Minibinder design against a DUF2442 domain

The binder covers a two-part surface on the DUF2442 domain of a conserved protein from the endosymbiont GvMRE of Glomus versiforme. One part is helical and largely hydrophobic, while the other is formed by strands rich in acidic and aromatic side chains.

Target sequence: MTRLQEVLQSFRQNERIDVLKKIEEITSGAGKISIVNLVVGEEKITAQLNDGRELSIPIDWFAKWGIENATTDKLKKYEIWEGEEIYFPDLDEVLGIEKFTDGFDAPCE

Starting 94-residue minibinder: RRVRRRLRRRRYRLRGPGVFAKAAFEGDEDSPDFVRAFDEAMEFAYELVEELRRTGESELIVQFTVGNVTVSMRARIDPNNPDRITVAIHIEAR

Structure prediction before any mutation:
Amino acid sequence: MTRLQEVLQSFRQNERIDVLKKIEEITSGAGKISIVNLVVGEEKITAQLNDGRELSIPIDWFAKWGIENATTDKLKKYEIWEGEEIYFPDLDEVLGIEKFTDGFDAPCE
Amino acid sequence: RRVRRRLRRRRYRLRGPGVFAKAAFEGDEDSPDFVRAFDEAMEFAYELVEELRRTGESELIVQFTVGNVTVSMRARIDPNNPDRITVAIHIEAR
């Protein structure tokens, strides 16, 4: 039996609620700002937030993060995950809301 | 009094398109127990993704310890995009 199978077997019965609460506390907060839409322009992308703000970042930040070929056509295909992240399937890259709120060096990269 | 807690957070690509881990860290990330806990968490993240795919379950949750470090993990298939899997990881030293 692998270590994962041992941990899964012992855990499934008793600890689920406490772990779920801990993970939710880490990932949520009262009044949390979230992304409701993304507008992709020729030189920048703009996150529309649930508090009415619109925050833009330059598309050339993708290259600076080491993400090559982030063209507008690829960026127009996106999925907003839980209001916290934007997934770009043509790049297979995830961009967190903190890049819009806190800037290029925001700590979630 | 309200205390604002700032967690260090990182994202990690796992196996396959749209499959990522997101981790939050509390405590001394350089301690030996923390380093081992992180290594085991990443190994488990890959394995949990495969277990979700194998079983067809929508969510798996585990917790374990390495020394005084607790790792809590939730692997989940996105209910709106079943090809997407996110593994949420919390690593906390006491």

All structures and binding outcomes here come from computation, not experiment. Each candidate is built on and compared with the reference, the best design so far.

Candidate 1. L7I alters a binder loop leucine that rests on target Ile26. Predicted affinity is about the same, so the reference stays. Isoleucine keeps that contact, as might be expected of an equally large hydrophobic side chain.

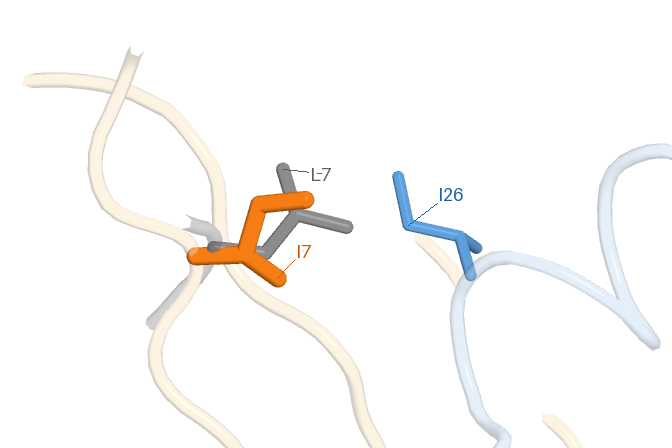
L7I beside target Ile26, with the old side chain gray, the new one orange and target residues blue. These views use one predicted model apiece and draw its polar contacts as dashes; the description keeps to bonds found in a majority of the models.

Candidate 2. H90V replaces a strand histidine lying against target Lys22 and Ile26. The candidate outperforms in silico and becomes the reference. Valine meets target Ile23 and Ile26, and binder Glu92 now packs against target Lys22. A nonpolar, strand-favoring residue probably suits these isoleucines better than a polar ring.

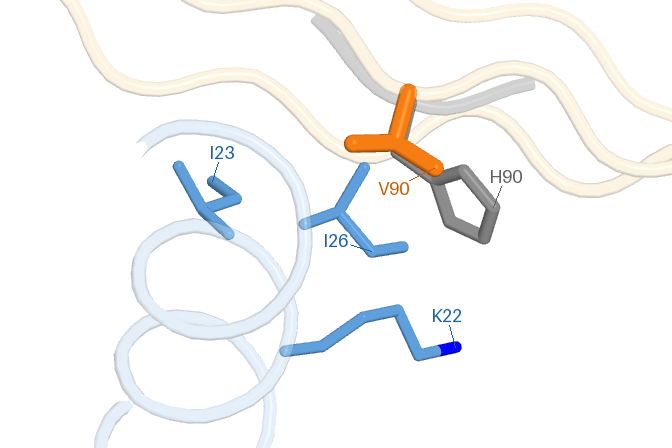
H90V with target Lys22, Ile23 and Ile26.

Candidate 3. L7Q, G18P and V62A arrive together. Binder Leu7 touches target Ile26, the Gly18 backbone hydrogen-bonds to target Tyr87 and Asp92, and binder Val62 contacts target Val7 and Leu8. Predicted affinity is far lower, and the swaps are dropped. No reliable complex emerges. Glutamine and alanine reduce hydrophobic surface and proline lacks a backbone NH, so any of them could be responsible.

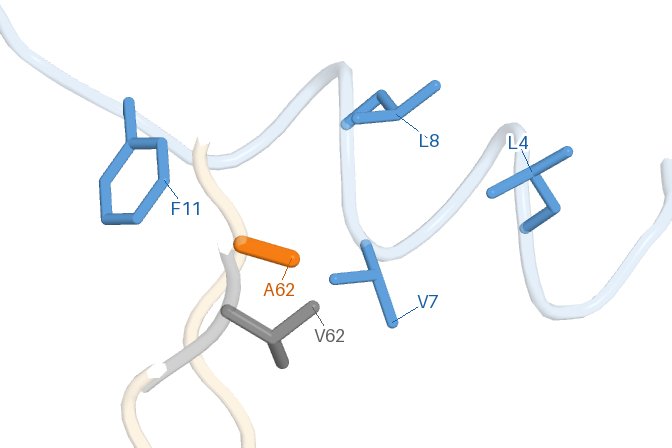
V62A with target Leu4, Val7, Leu8 and Phe11.

Candidate 4. F44W, S72M and R84W change binder Phe44, which covers target Arg3, Leu4 and Val7; Ser72, which meets target Ile23; and Arg84, which pairs with target Glu79 and lies against Trp81 and Tyr87. This set underperforms badly in silico and is discarded. Its placement on the target is uncertain. Crowding or the loss of the salt bridge may contribute, but the effects cannot be separated.

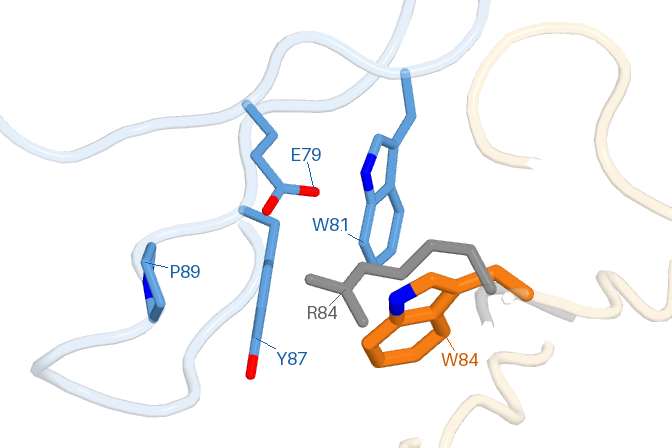
R84W with target Glu79, Trp81, Tyr87 and Pro89.

Candidate 5. M73Q affects a binder strand methionine that only grazes target Ile23. The reference holds, as predicted affinity falls sharply. No dependable binding mode is found, which so marginal a contact does not explain. The methionine may point into the binder's own core, where a polar amide would be costly.

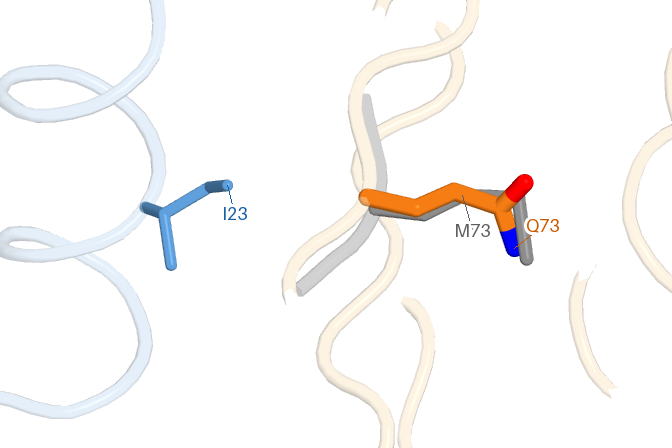
M73Q near target Ile23.

Candidate 6. R9L, I61V and S72L are combined. Binder Arg9 hydrogen-bonds to the backbone of target Ile26, Ile61 sits among target Phe11, Arg16, Val19 and Leu20, and Ser72 touches target Ile23. Predicted affinity is higher, and all three swaps carry forward. Leu9 exchanges the hydrogen bond for packing on target Thr27, Val61 keeps the same neighbors, and Leu72 spans target Val19, Lys22 and Ile23. Broader nonpolar coverage of the helix is a plausible reason, though no swap is tested alone.

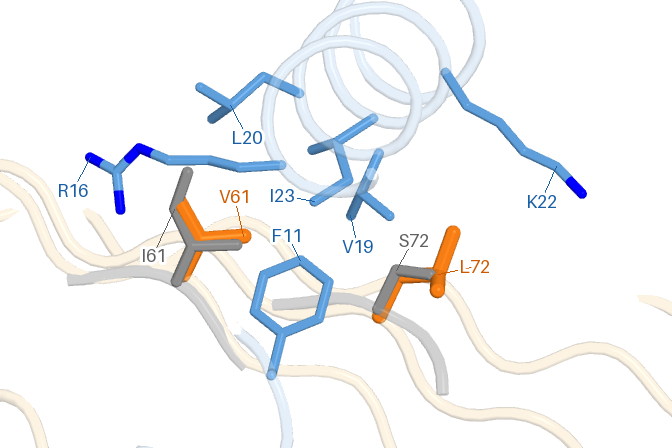
I61V and S72L with target Phe11, Arg16, Val19, Leu20, Lys22 and Ile23.

Candidate 7. T86L replaces a binder strand threonine in faint contact with target Trp81. It outperforms the reference in silico and takes its place. Leucine itself only brushes target Glu85. Nearby, binder Lys22 gains a salt bridge to that glutamate, while binder Arg11 stops packing against it and sits near the like-charged target Lys99. The benefit may be indirect, since the leucine's own contacts do not account for it.

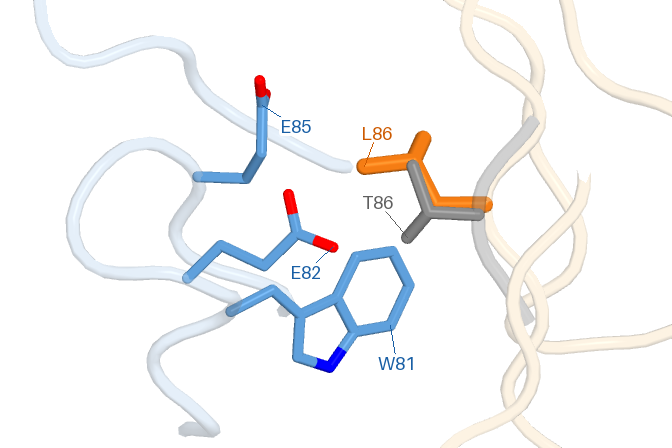
T86L with target Trp81, Glu82 and Glu85.

Candidate 8. F20Y adds a hydroxyl to the binder ring that lies on target Tyr87, Asp92, Glu93 and Val94. Predicted affinity is lower, so phenylalanine stays. Tyrosine hydrogen-bonds to the Asp92 backbone and still touches Tyr87 and Val94, but no longer packs on Asp92 or Glu93. The new bond apparently does not make up for the lost ring contact.

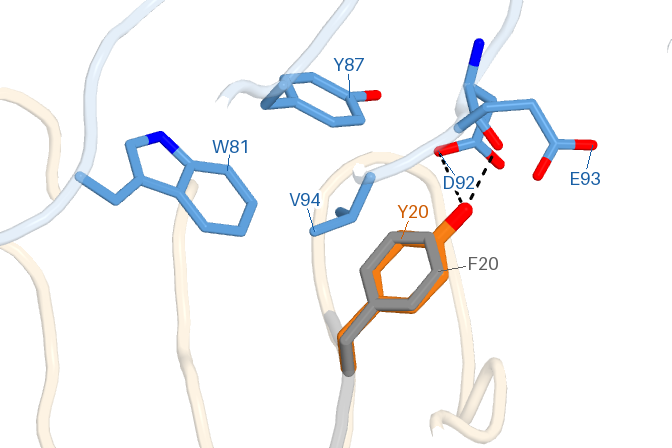
F20Y with target Trp81, Tyr87, Asp92, Glu93 and Val94.

Candidate 9. R84E reverses the charge of the binder loop arginine that pairs with target Glu79 and rests on Trp81 and Tyr87. The candidate underperforms by a wide margin in silico and is set aside. It yields no trustworthy complex. Glutamate would probably repel Glu79, and it cannot offer the aromatic rings a positive charge.

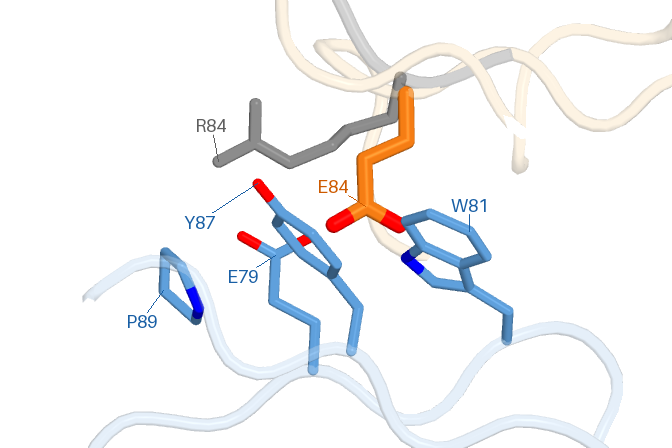
R84E laid onto the earlier design's pose, with target Glu79, Trp81, Tyr87 and Pro89.

Candidate 10. Q63N shortens a binder strand glutamine that leans on target Phe11. Predicted affinity is much lower, leaving the reference unchanged. The binder's position becomes uncertain. Asparagine may reach Phe11 less well and is generally less suited to strands, although the drop is large for so small a change.

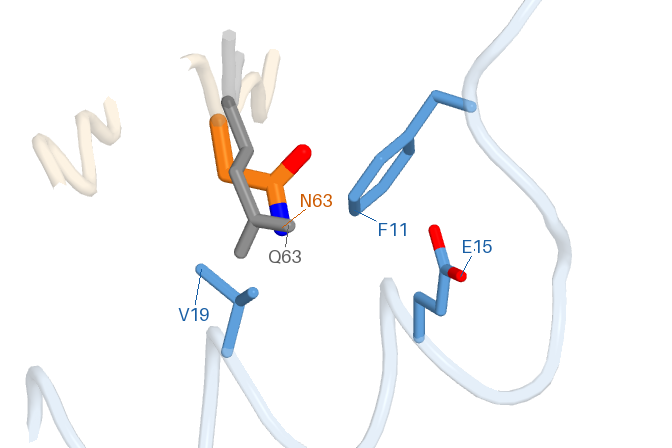
Q63N with target Phe11, Glu15 and Val19.

Candidate 11. R11S, E59V and R74M each remove a binder charge. Arg11 forms salt bridges with target Glu85 and Glu98 and touches Val94, Glu59 contacts target Leu20, and Arg74 lies along target Leu20 and Ile23. In silico, the trio underperforms heavily and is not kept. No convincing docked arrangement remains. Losing the Arg11 salt bridges is a reasonable suspect, but the other swaps may matter too.

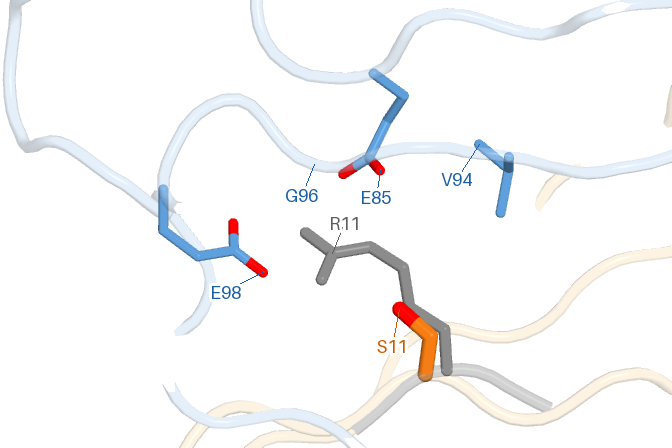
R11S laid onto the earlier design's pose, with target Glu85, Val94, Gly96 and Glu98.

Candidate 12. F20R, R84K and E92D alter binder Phe20 on the target patch from Tyr87 to Val94, Arg84 beside target Glu79, Trp81 and Tyr87, and Glu92, which pairs with target Lys22. Predicted affinity drops steeply, and the reference stands. The complex cannot be modelled with confidence. Position 20 loses its ring, while the other swaps keep their charges but shorten their reach; the individual costs are unknown.

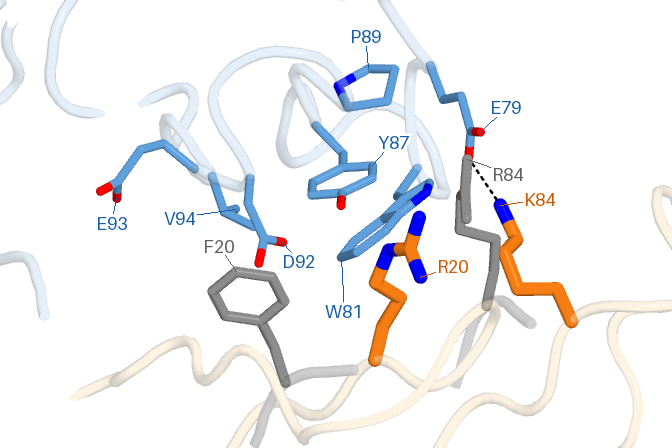
F20R and R84K with target Glu79, Trp81, Tyr87, Asp92, Glu93 and Val94.

Candidate 13. M73E returns to the binder methionine at the edge of target Ile23. It underperforms markedly in silico, so methionine is retained. Glutamate still grazes Ile23, while binder Arg11 loses contact with target Val94 and binder Lys22 with target Thr27. Together with M73Q, this suggests that the binder's fold needs a hydrophobic residue here.

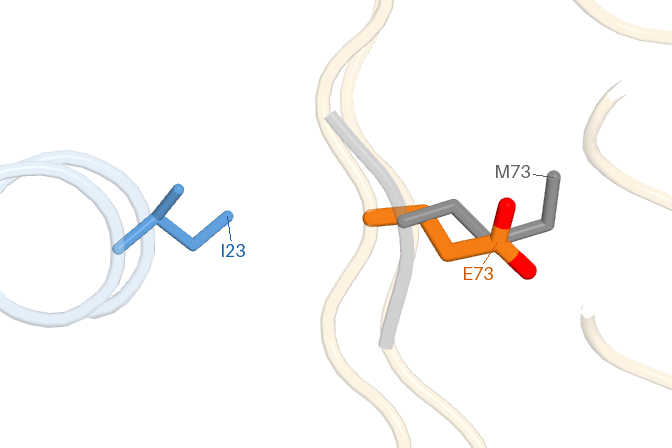
M73E near target Ile23.

Candidate 14. E47W enlarges a binder helix residue that only skims target Arg3 and Leu4. Predicted affinity is essentially unchanged, and the swap is not adopted. Tryptophan does pack on target Leu4, Gln5 and Leu8, so added contact at this edge need not improve a design.

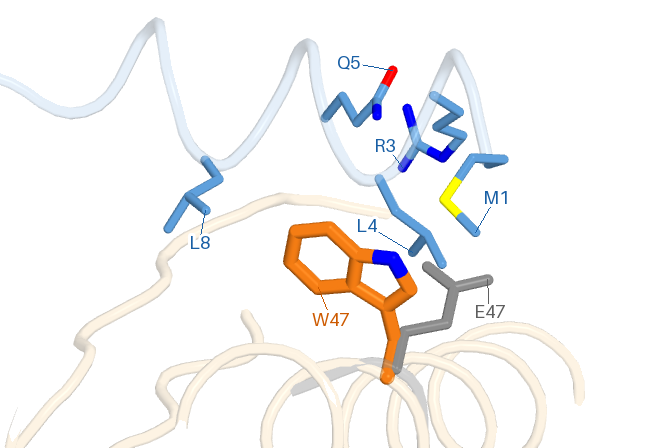
E47W with target Arg3, Leu4, Gln5 and Leu8.

Candidate 15. L9R, F20Y and Q63R change binder Leu9 on target Thr27, Phe20 on target Tyr87, Asp92, Glu93 and Val94, and Gln63 on target Phe11. With predicted affinity far lower, none is kept. Arg9 regains its bond to the target Ile26 backbone but approaches the like-charged target Lys32. Tyr20 leaves its patch for target Trp81, while Arg63 keeps Phe11 and pairs with target Glu15. Tyrosine, already unfavorable alone, probably contributes to the loss.

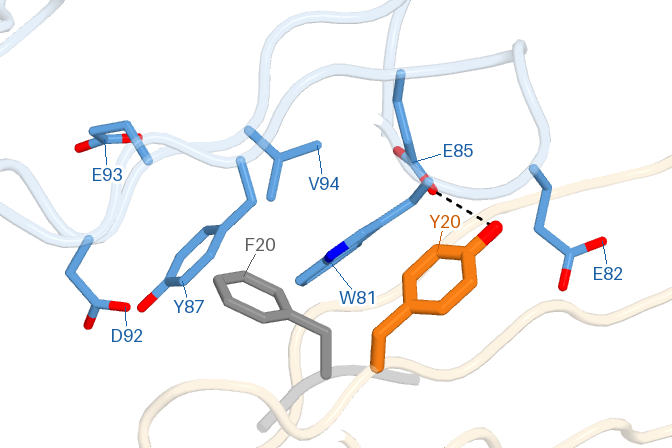
F20Y with target Trp81, Tyr87, Asp92, Glu93 and Val94.

Candidate 16. L7I, F20W and A88N act on binder Leu7, now only brushing target Ile26; Phe20, on target Tyr87, Asp92, Glu93 and Val94; and Ala88, against target Thr27. The combination outperforms in silico and becomes the reference. Ile7 packs on Ile26, and Asn88 hydrogen-bonds to Thr27. Trp20 keeps the whole phenylalanine patch, adds target Trp81 and hydrogen-bonds to Asp92, gaining a polar bond without giving up packing as tyrosine does. L7I alone was neutral earlier, which points toward the other two swaps without isolating either.

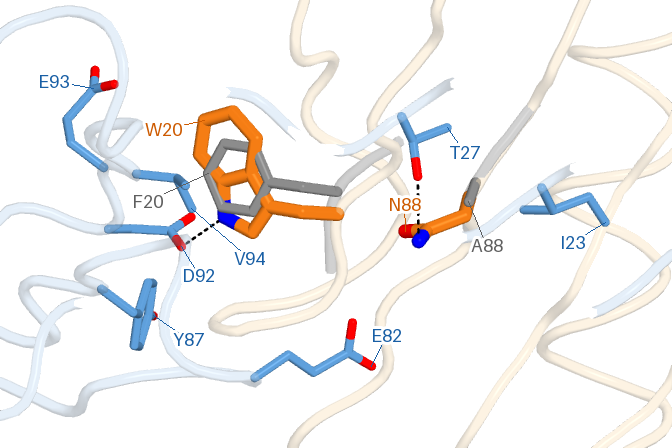
F20W and A88N with target Thr27, Tyr87, Asp92, Glu93 and Val94.

Candidate 16 is the best design overall, with a confidently modelled interface and predicted affinity far above the start. It carries L7I, R9L, F20W, I61V, S72L, T86L, A88N and H90V.

Final sequence: RRVRRRIRLRRYRLRGPGVWAKAAFEGDEDSPDFVRAFDEAMEFAYELVEELRRTGESELVVQFTVGNVTVLMRARIDPNNPDRILVNIVIEAR

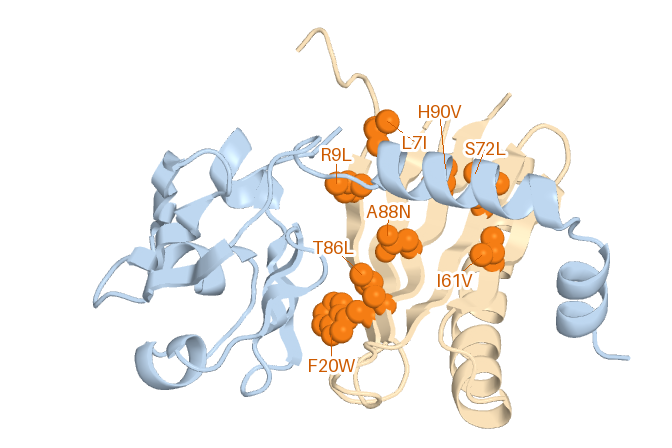
The final complex, with the target pale blue, the binder pale orange and side chains that differ from the start as orange spheres.

On this target's helices, the predictions favor nonpolar coverage: binder Phe44 and Val62 over target Leu4, Val7 and Leu8, and binder Val61, Leu72 and Val90 along the face from target Val19 to Ile26. Binder Leu9 and Asn88 give target Thr27 packing and a hydrogen bond. Among these positions, only Val90 is shown to help on its own.

On the acidic strands, the favored design seats a broad aromatic ring at binder position 20, across target Trp81, Tyr87 and Val94. Around it, binder Arg11, Arg13, Lys22 and Arg84 meet target carboxylates, and the Gly18 backbone supplies hydrogen bonds. Leucine is preferred to threonine at binder position 86. The predictions argue against tyrosine at binder position 20, asparagine at 63, polar replacements for Met73 and a negative charge at 84, while extra bulk at 47 brings no clear gain.